# Nanobody design against a Seunavirus DUF7736 domain-containing protein

Target sequence: MSKRLTKEQAIIITGYTGYTACEFGLFHEDVEKRLGRPVWTHEFGNEQFSEQLRDLYRVDYLAICYNPEEAE

Starting nanobody, numbered sequentially along the chain: QVQLQESGGGLVQAGGSLRLSCTYSGQVDDDYDFGWFRQAPGKERETVATIMLRYGRTQYADAVKGRFTISRDNAKDTVYLEMNSLKPEDTAVYYCASWTFDRVYNVKFNWGQGTQVTVSS

Backbone model:
């Protein structure tokens, strides 16, 4: 059986890497939630804004990365 | 390639109404977003209203909320901006734009030529 990313993982991967892992609308909604404001969708093409978002998702991205110290 | 043509601009008295039209042609699918932008002399271009075609979601600048409405007519390949209760501060060149994404952080714009809106006091 195939294993799929969870919704949260897909959003985090999209936000940190820029590669789409979920529907854009789902990602856009999460960005607005995290920033606490509405976001124009064309803002994602602004370099300073996209750098801000990558930083915003970085901690969560690292938290879902494989960590051999936590494996049996 | 997407091409955009605006119409409906003009001179109107304060408190009046106008409807701007943006007719689009070319290969447009539900992954395109549309918006109206405006630029007054000596000022930077600002976003007025946007519509996400896939979801139908609209967003507005605070300065126009409750007065302006963005909408789409799929049958006519047209996006509208209905402007009510116009103020002299709304005077600007209004641009229609569309954009789509290559990746979420790579946005490709198409712009219209603009249409002048002048609101007299």
């Amino acid at each position: 059986m195939s294993k799929r990313l969870t919704k949260e993982q897909a959003i985090i991967i999209t936000g940190y890497t820029g590669y789409t892992a979920c529907e854009f609308g789902l990602f856009h909604e999460d960005v607005e939630k995290r920033l606490g404001r509405p976001v124009w969708t064309h803002e994602f093409g602004n370099e300073q804004f996209s750098e801000q978002l990558r930083d915003l998702y970085r901690v969560d991205y690292l938290a879902i990365c494989y960590n051999p110290e936590e494996a049996e | 390639q997407v091409q955009l043509q605006e119409s409906g601009g003009g001179l109107v008295q304060a408190g009046g109404s106008l409807r701007l039209s943006c007719t689009y042609s070319g290969q447009v699918d539900d992954d395109y977003d549309f918006g109206w932008f405006r630029q007054a002399p000596g000022k930077e271009r600002e976003t007025v209203a946007t519509i996400m075609l896939r979801y139908g979601r609209t967003q507005y600048a605070d300065a126009v909320k409750g007065r302006f409405t963005i909408s789409r007519d799929n049958a006519k390949d047209t996006v509208y901006l209905e402007m009510n209760s116009l103020k002299p501060e709304d005077t600007a060149v209004y641009y229609c734009a569309s954009w789509t994404f290559d990746r979420v952080y790579n946005v490709k714009f198409n712009w219209g030529q603009g249409t002048q809106v002048t609101v007299s006091s």

All structures and effects on binding described here come from computation, not from laboratory tests.

## CDR3 and the target's aromatic surface

Trial 1 makes the swap F101Y in CDR3, where the binder's phenylalanine rests against target F24, T41 and F44. The binder bearing F101Y is predicted to engage the target less tightly than the reference, the best design so far. No reliable pose emerges; perhaps the site lacks room for the added hydroxyl.

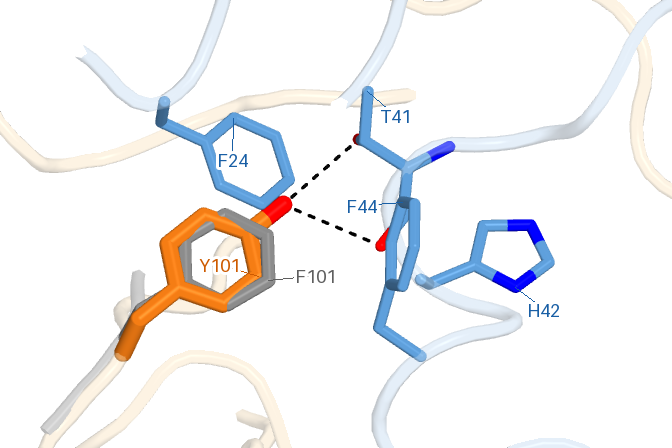
F101Y near target F24, T41, H42 and F44, with the old side chain gray, the new one orange and target residues blue. Only one of the repeated predictions is pictured each time, with dashes for its possible hydrogen bonds; only those that persist from model to model count as bonds in the text.

Trial 2 is V104Y. The binder's valine sits among target T14, G18, F24 and F27, and its backbone hydrogen-bonds to that of G18. Provided V104Y is present, the binder's predicted hold loosens sharply. Its placement becomes uncertain, plausibly because a large ring crowds a space suited to valine.

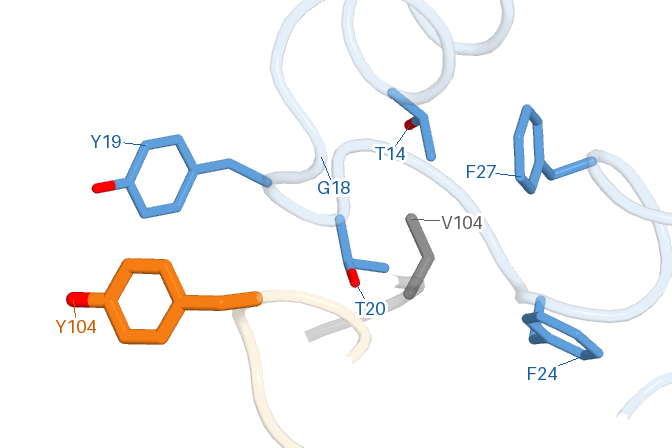
V104Y laid onto the earlier pose, near target T14, G18, F24 and F27.

## CDR2 at target W40

Trial 3 is T50V, at a binder threonine that leans on target W40. The mutant is expected to bind about as well as the reference, which stays unchanged. Valine keeps the W40 contact, although binder M52 loses touch with target F24. Threonine and valine have similar branched shapes, so shape probably matters more here than the hydroxyl.

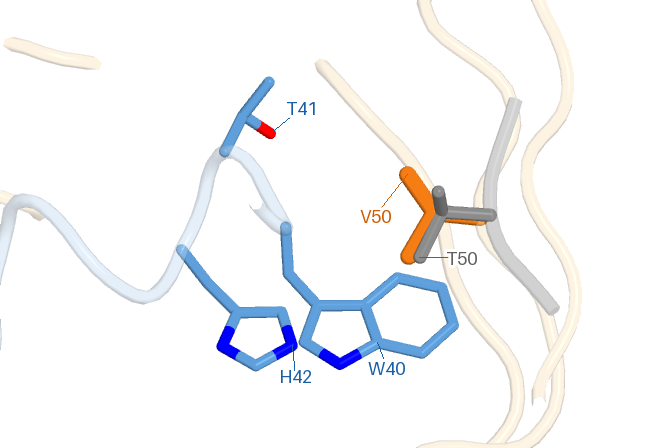
T50V near target W40, T41 and H42.

## The tip of CDR3

Trial 4 is Y105W. The binder's tyrosine hydrogen-bonds to the backbone of target G15 and lies against G15, G18, F27, F44, S50, L53 and R54. The thing to know about Y105W is that it greatly weakens the modelled interaction. No dependable pose remains. Tryptophan is broader and places its hydrogen-bond donor differently, so it probably cannot reproduce tyrosine's fit.

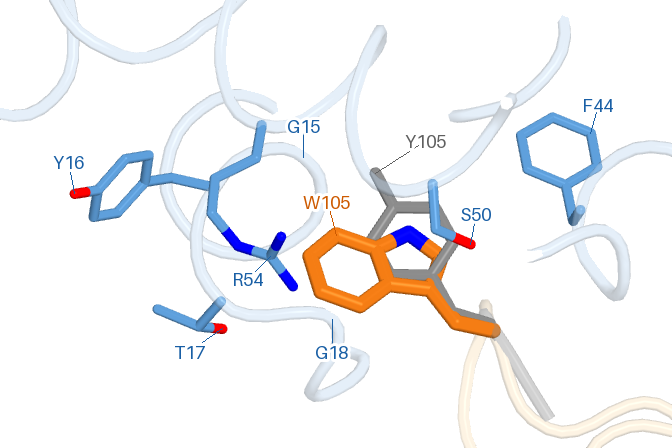
Y105W near target G15, G18, F44, S50 and R54.

Trial 5, V104L, lengthens the binder side chain that nestles by target T14, G18, F24 and F27. Per the model, V104L probably impairs recognition of the target, and the complex cannot be placed with confidence. Leucine is still hydrophobic, which suggests that its extra length or different branching is the problem.

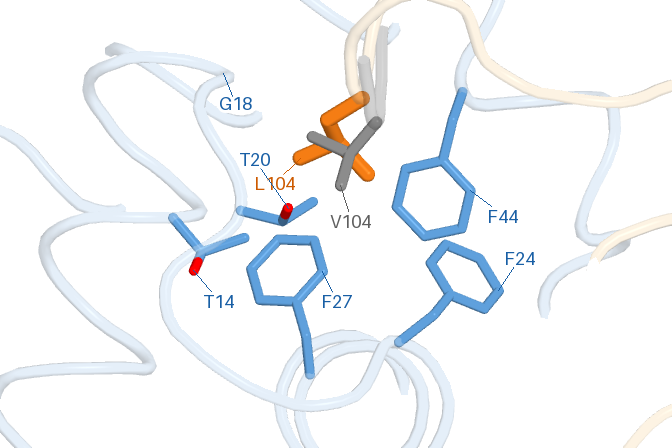
V104L near target T14, G18, F24 and F27.

Trial 6, Y105I, removes the binder ring that reaches target G15 between F27, F44 and L53. As a variant of the reference, Y105I is a far weaker predicted binder, with no trustworthy pose. Isoleucine offers a hydrophobic surface but presumably lacks the necessary reach, and its side chain cannot hydrogen-bond.

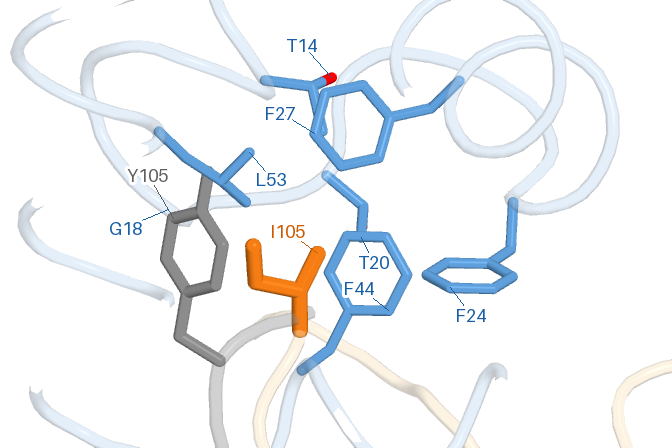
Y105I near target G18, F27, F44 and L53.

Trial 7, Y105K, replaces the same tyrosine, whose target neighbors include F44, L53 and R54. The binder bearing Y105K is computed to engage the target much less tightly than the reference. The pose is unresolved. Lysine has length, but its positive charge is likely unwelcome beside hydrophobic groups and an arginine.

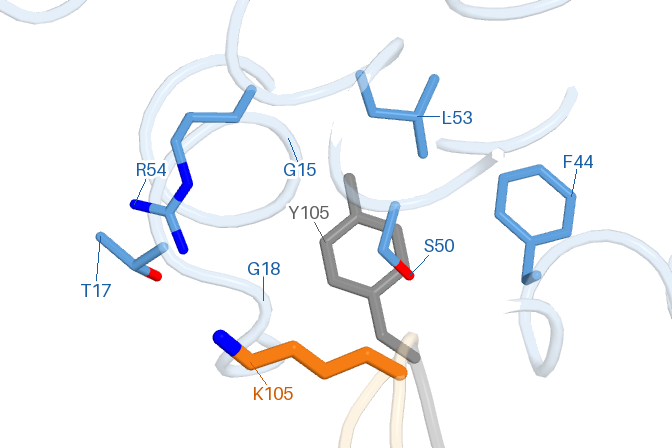
Y105K near target G15, F44, L53 and R54.

Trial 8, Y105S, trades the tyrosine bonded to target G15 for a much smaller hydroxyl-bearing residue. With Y105S present, the predicted hold loosens drastically, and no convincing pose is found. Serine probably holds its hydroxyl too far from G15 and leaves the ring's space empty.

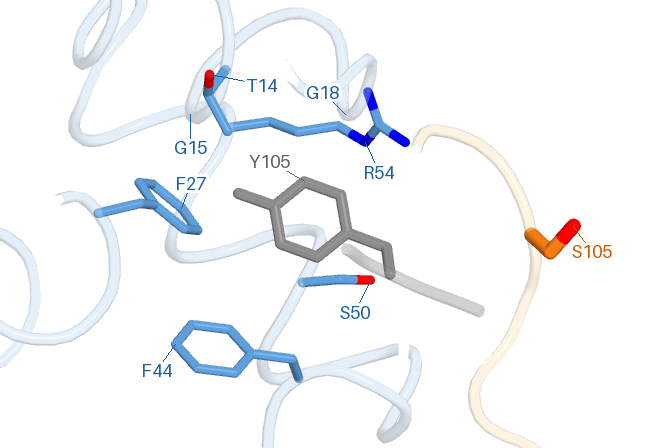
Y105S laid onto the earlier pose, near target G15, F27, F44 and R54.

## Along the CDR2 strands

Trial 9 is R57Y, at a binder arginine that forms a salt bridge with target E32. The mutant should, by prediction, bind less avidly than the reference. Its position on the target is uncertain. Neutral tyrosine cannot supply the charge pairing, which is the likely cost.

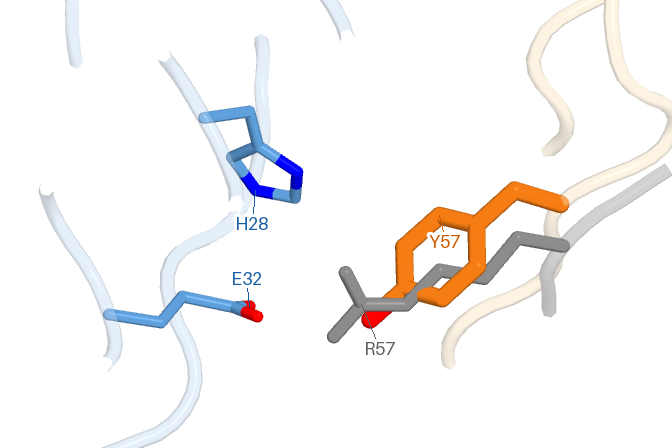
R57Y near target H28 and E32.

Trial 10 is T58L, at a binder position with no consistent target contact. The thing to know about T58L is that it strengthens the predicted interaction, so it enters the reference. Leucine makes no lasting contact either, and neighboring binder Q59 loses its hydrogen bond to the backbone of target V39. The contacts do not explain the gain.

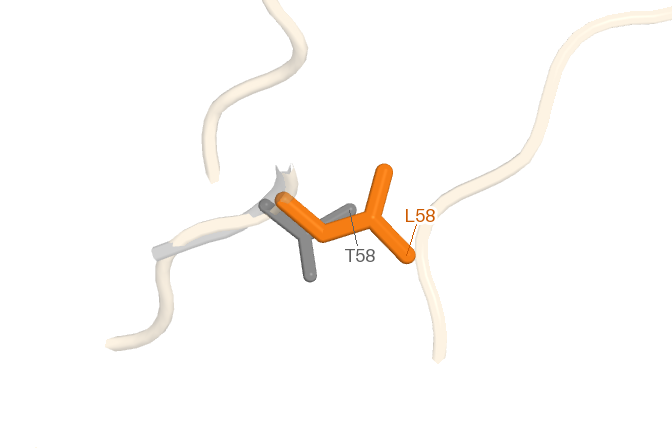
T58L, with no target residue close enough to be drawn.

Trial 11, T50L, enlarges the binder residue lying against target W40. Per the model, T50L probably impairs recognition. Leucine only grazes target T41, and the pose shifts. Binder D33 loses its hydrogen bond to target T41, while binder F37 loses its contact and T47 its hydrogen bond with target H42. New contacts join binder E46, R57 and F101 to target W40, E23 and T20, respectively, but evidently do not compensate. Since valine is tolerated, leucine is probably too long for this spot.

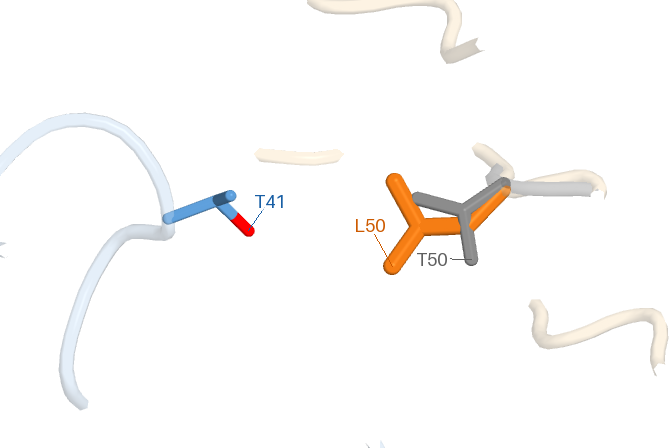
T50L near target T41, with the old binder laid onto the new pose.

## CDR3 from target G15 to H42

Trial 12, Y105F, deletes only the hydroxyl of the binder tyrosine that hydrogen-bonds to target G15. As a variant of the reference, Y105F is a much weaker predicted binder, without a credible pose. Because the ring is retained, the hydrogen bond itself appears important. Together with serine, this suggests that the site needs both a hydroxyl and a ring to position it.

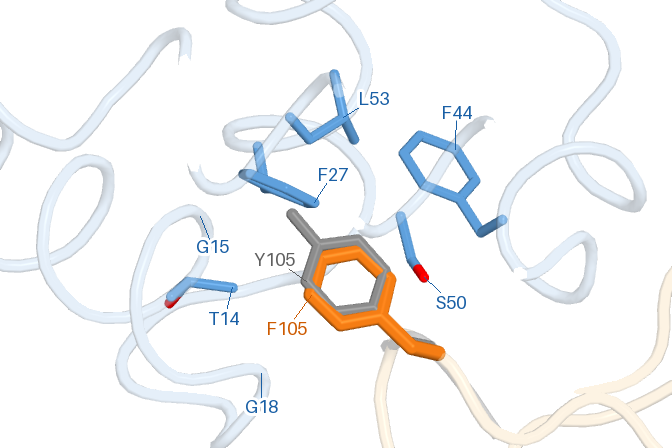
Y105F near target G15, F27, F44 and L53.

Trial 13 is F109P, where the binder's phenylalanine contacts target H42. The binder bearing F109P is predicted to engage far less tightly than the reference, and no clear pose survives. Proline both removes the aromatic ring and constrains the CDR3 backbone; either could be responsible.

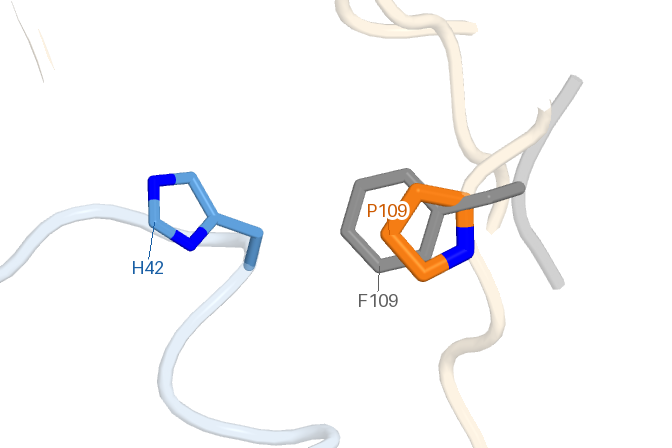
F109P near target H42.

Trial 14, F101H, changes the binder ring beside target F24, T41 and F44. Provided F101H is present, the modelled hold tightens, and the swap joins T58L in the reference. Histidine gives up the F44 contact but keeps the other two and adds a hydrogen bond to the backbone of T41. Binder Q59 regains its bond to target V39, and binder V107 now touches target H42. Unlike tyrosine, histidine carries its polar atoms within a compact ring, which probably lets it bond without crowding.

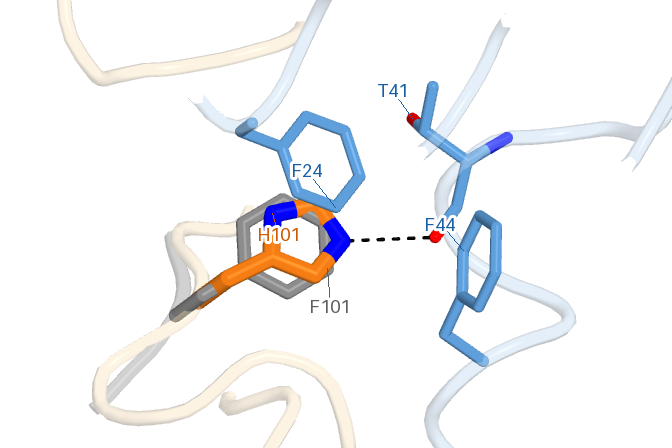
F101H near target F24, T41 and F44.

Trial 15 is R103G. The binder's arginine lies along target Y19 and hydrogen-bonds to it. The mutant is expected to bind more avidly than the reference, so R103G is carried forward too. Glycine merely brushes target G18 and T20, and binder V107 loses a contact with target F44. Lost contacts cannot account for the improvement; glycine's backbone freedom may help the loop seat V104 and Y105.

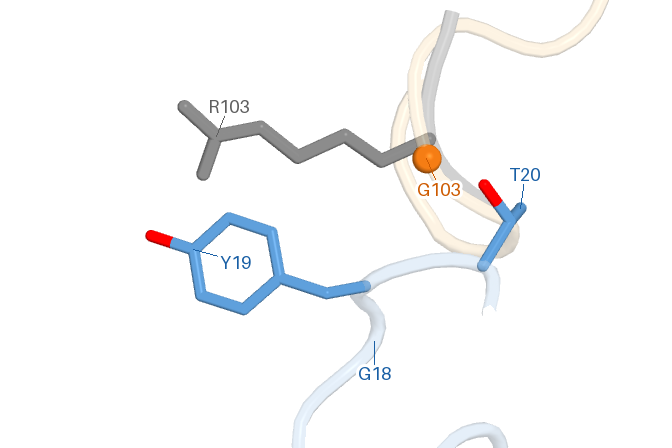
R103G near target G18, Y19 and T20.

## Around target E23, F24 and G25

Trial 16 is Y55S in CDR2. The binder's tyrosine rests on target G25 and hydrogen-bonds to its backbone. The thing to know about Y55S is that it leaves the predicted interaction about the same, and the reference stands. Serine has no regular target contact, so the tyrosine's contribution appears small.

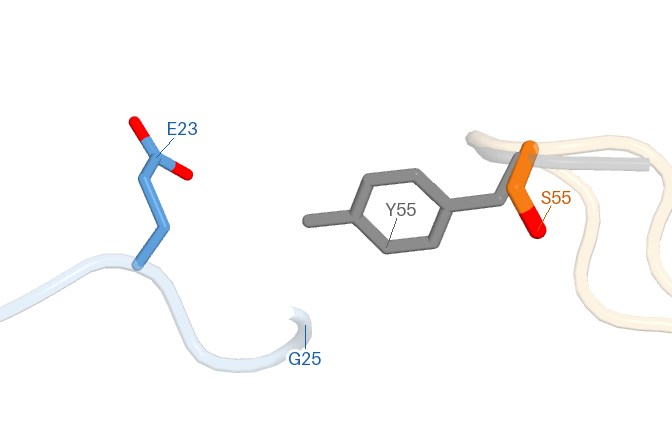
Y55S near target E23 and G25.

Trial 17, V104F, replaces the binder valine held by target T14, G18, F24 and F27. Per the model, V104F probably impairs recognition severely. Phenylalanine still touches T14, F24 and F27 and reaches target T20 and E23, but loses G18, including the backbone hydrogen bond. Bulk likely pushes the loop out of place, consistent with the tyrosine and leucine results.

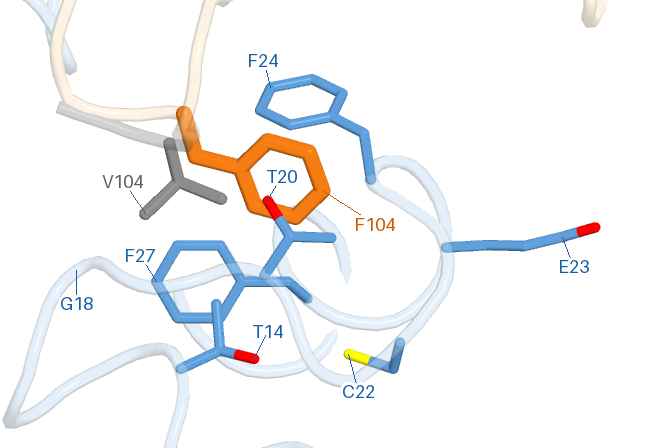
V104F near target T14, G18, T20, E23, F24 and F27.

Trial 18, Y55R, puts a charge where the binder's tyrosine meets target G25. As a variant of the reference, Y55R is predicted to be about equally effective, and it is not kept. Arginine retains contact with G25 and trades the hydrogen bond for salt bridges with target E23 and E29. Binder R54 also touches E23, while binder M52 loses target T41. These charge pairs may gain little over their interactions with water, and serine's result likewise suggests an undemanding position.

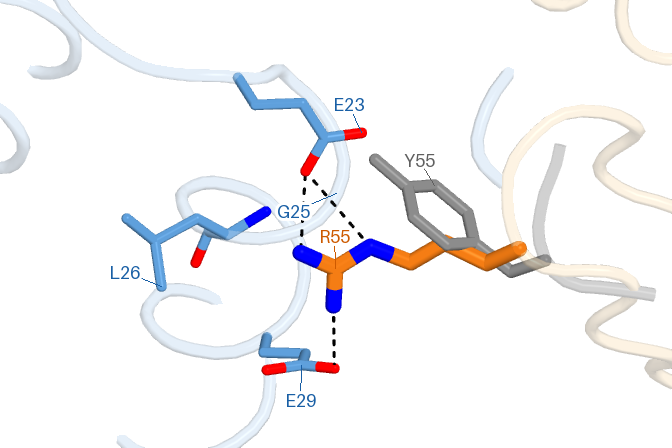
Y55R near target E23, G25 and E29.

## The interface as a whole

The best design combines T58L, F101H and R103G. It has a confidently modelled interface and is predicted to bind far better than the starting nanobody.

Its sequence: QVQLQESGGGLVQAGGSLRLSCTYSGQVDDDYDFGWFRQAPGKERETVATIMLRYGRLQYADAVKGRFTISRDNAKDTVYLEMNSLKPEDTAVYYCASWTHDGVYNVKFNWGQGTQVTVSS

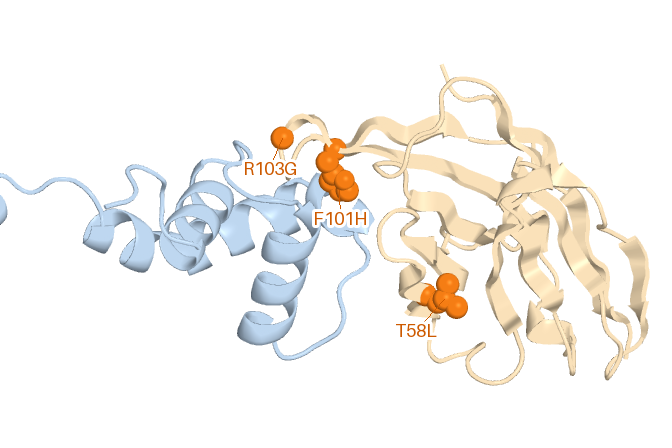
The whole final complex, with the target pale blue, the binder pale orange and side chains that differ from the start as orange spheres.

The predictions favor a closely fitted CDR3: tyrosine at binder position 105 to reach the target's G15 backbone, compact valine at 104 to pair with G18, histidine at 101 to bond to T41, and glycine over arginine at 103.

Around target W40, T41 and H42, the model retains binder D33, F37, T47, M52, Q59, A61, W99 and V107, though none is tested individually. It favors keeping F109 against target H42, a small branched threonine or valine at 50, and arginine at 57 opposite target E32. Leucine at 58 helps for unexplained reasons, while 55 accepts tyrosine, serine or arginine.

The predictions argue against extra bulk at binder positions 50, 101 and 104, tyrosine at 57, proline at 109, and every tested replacement of Y105, even the loss of its hydroxyl alone.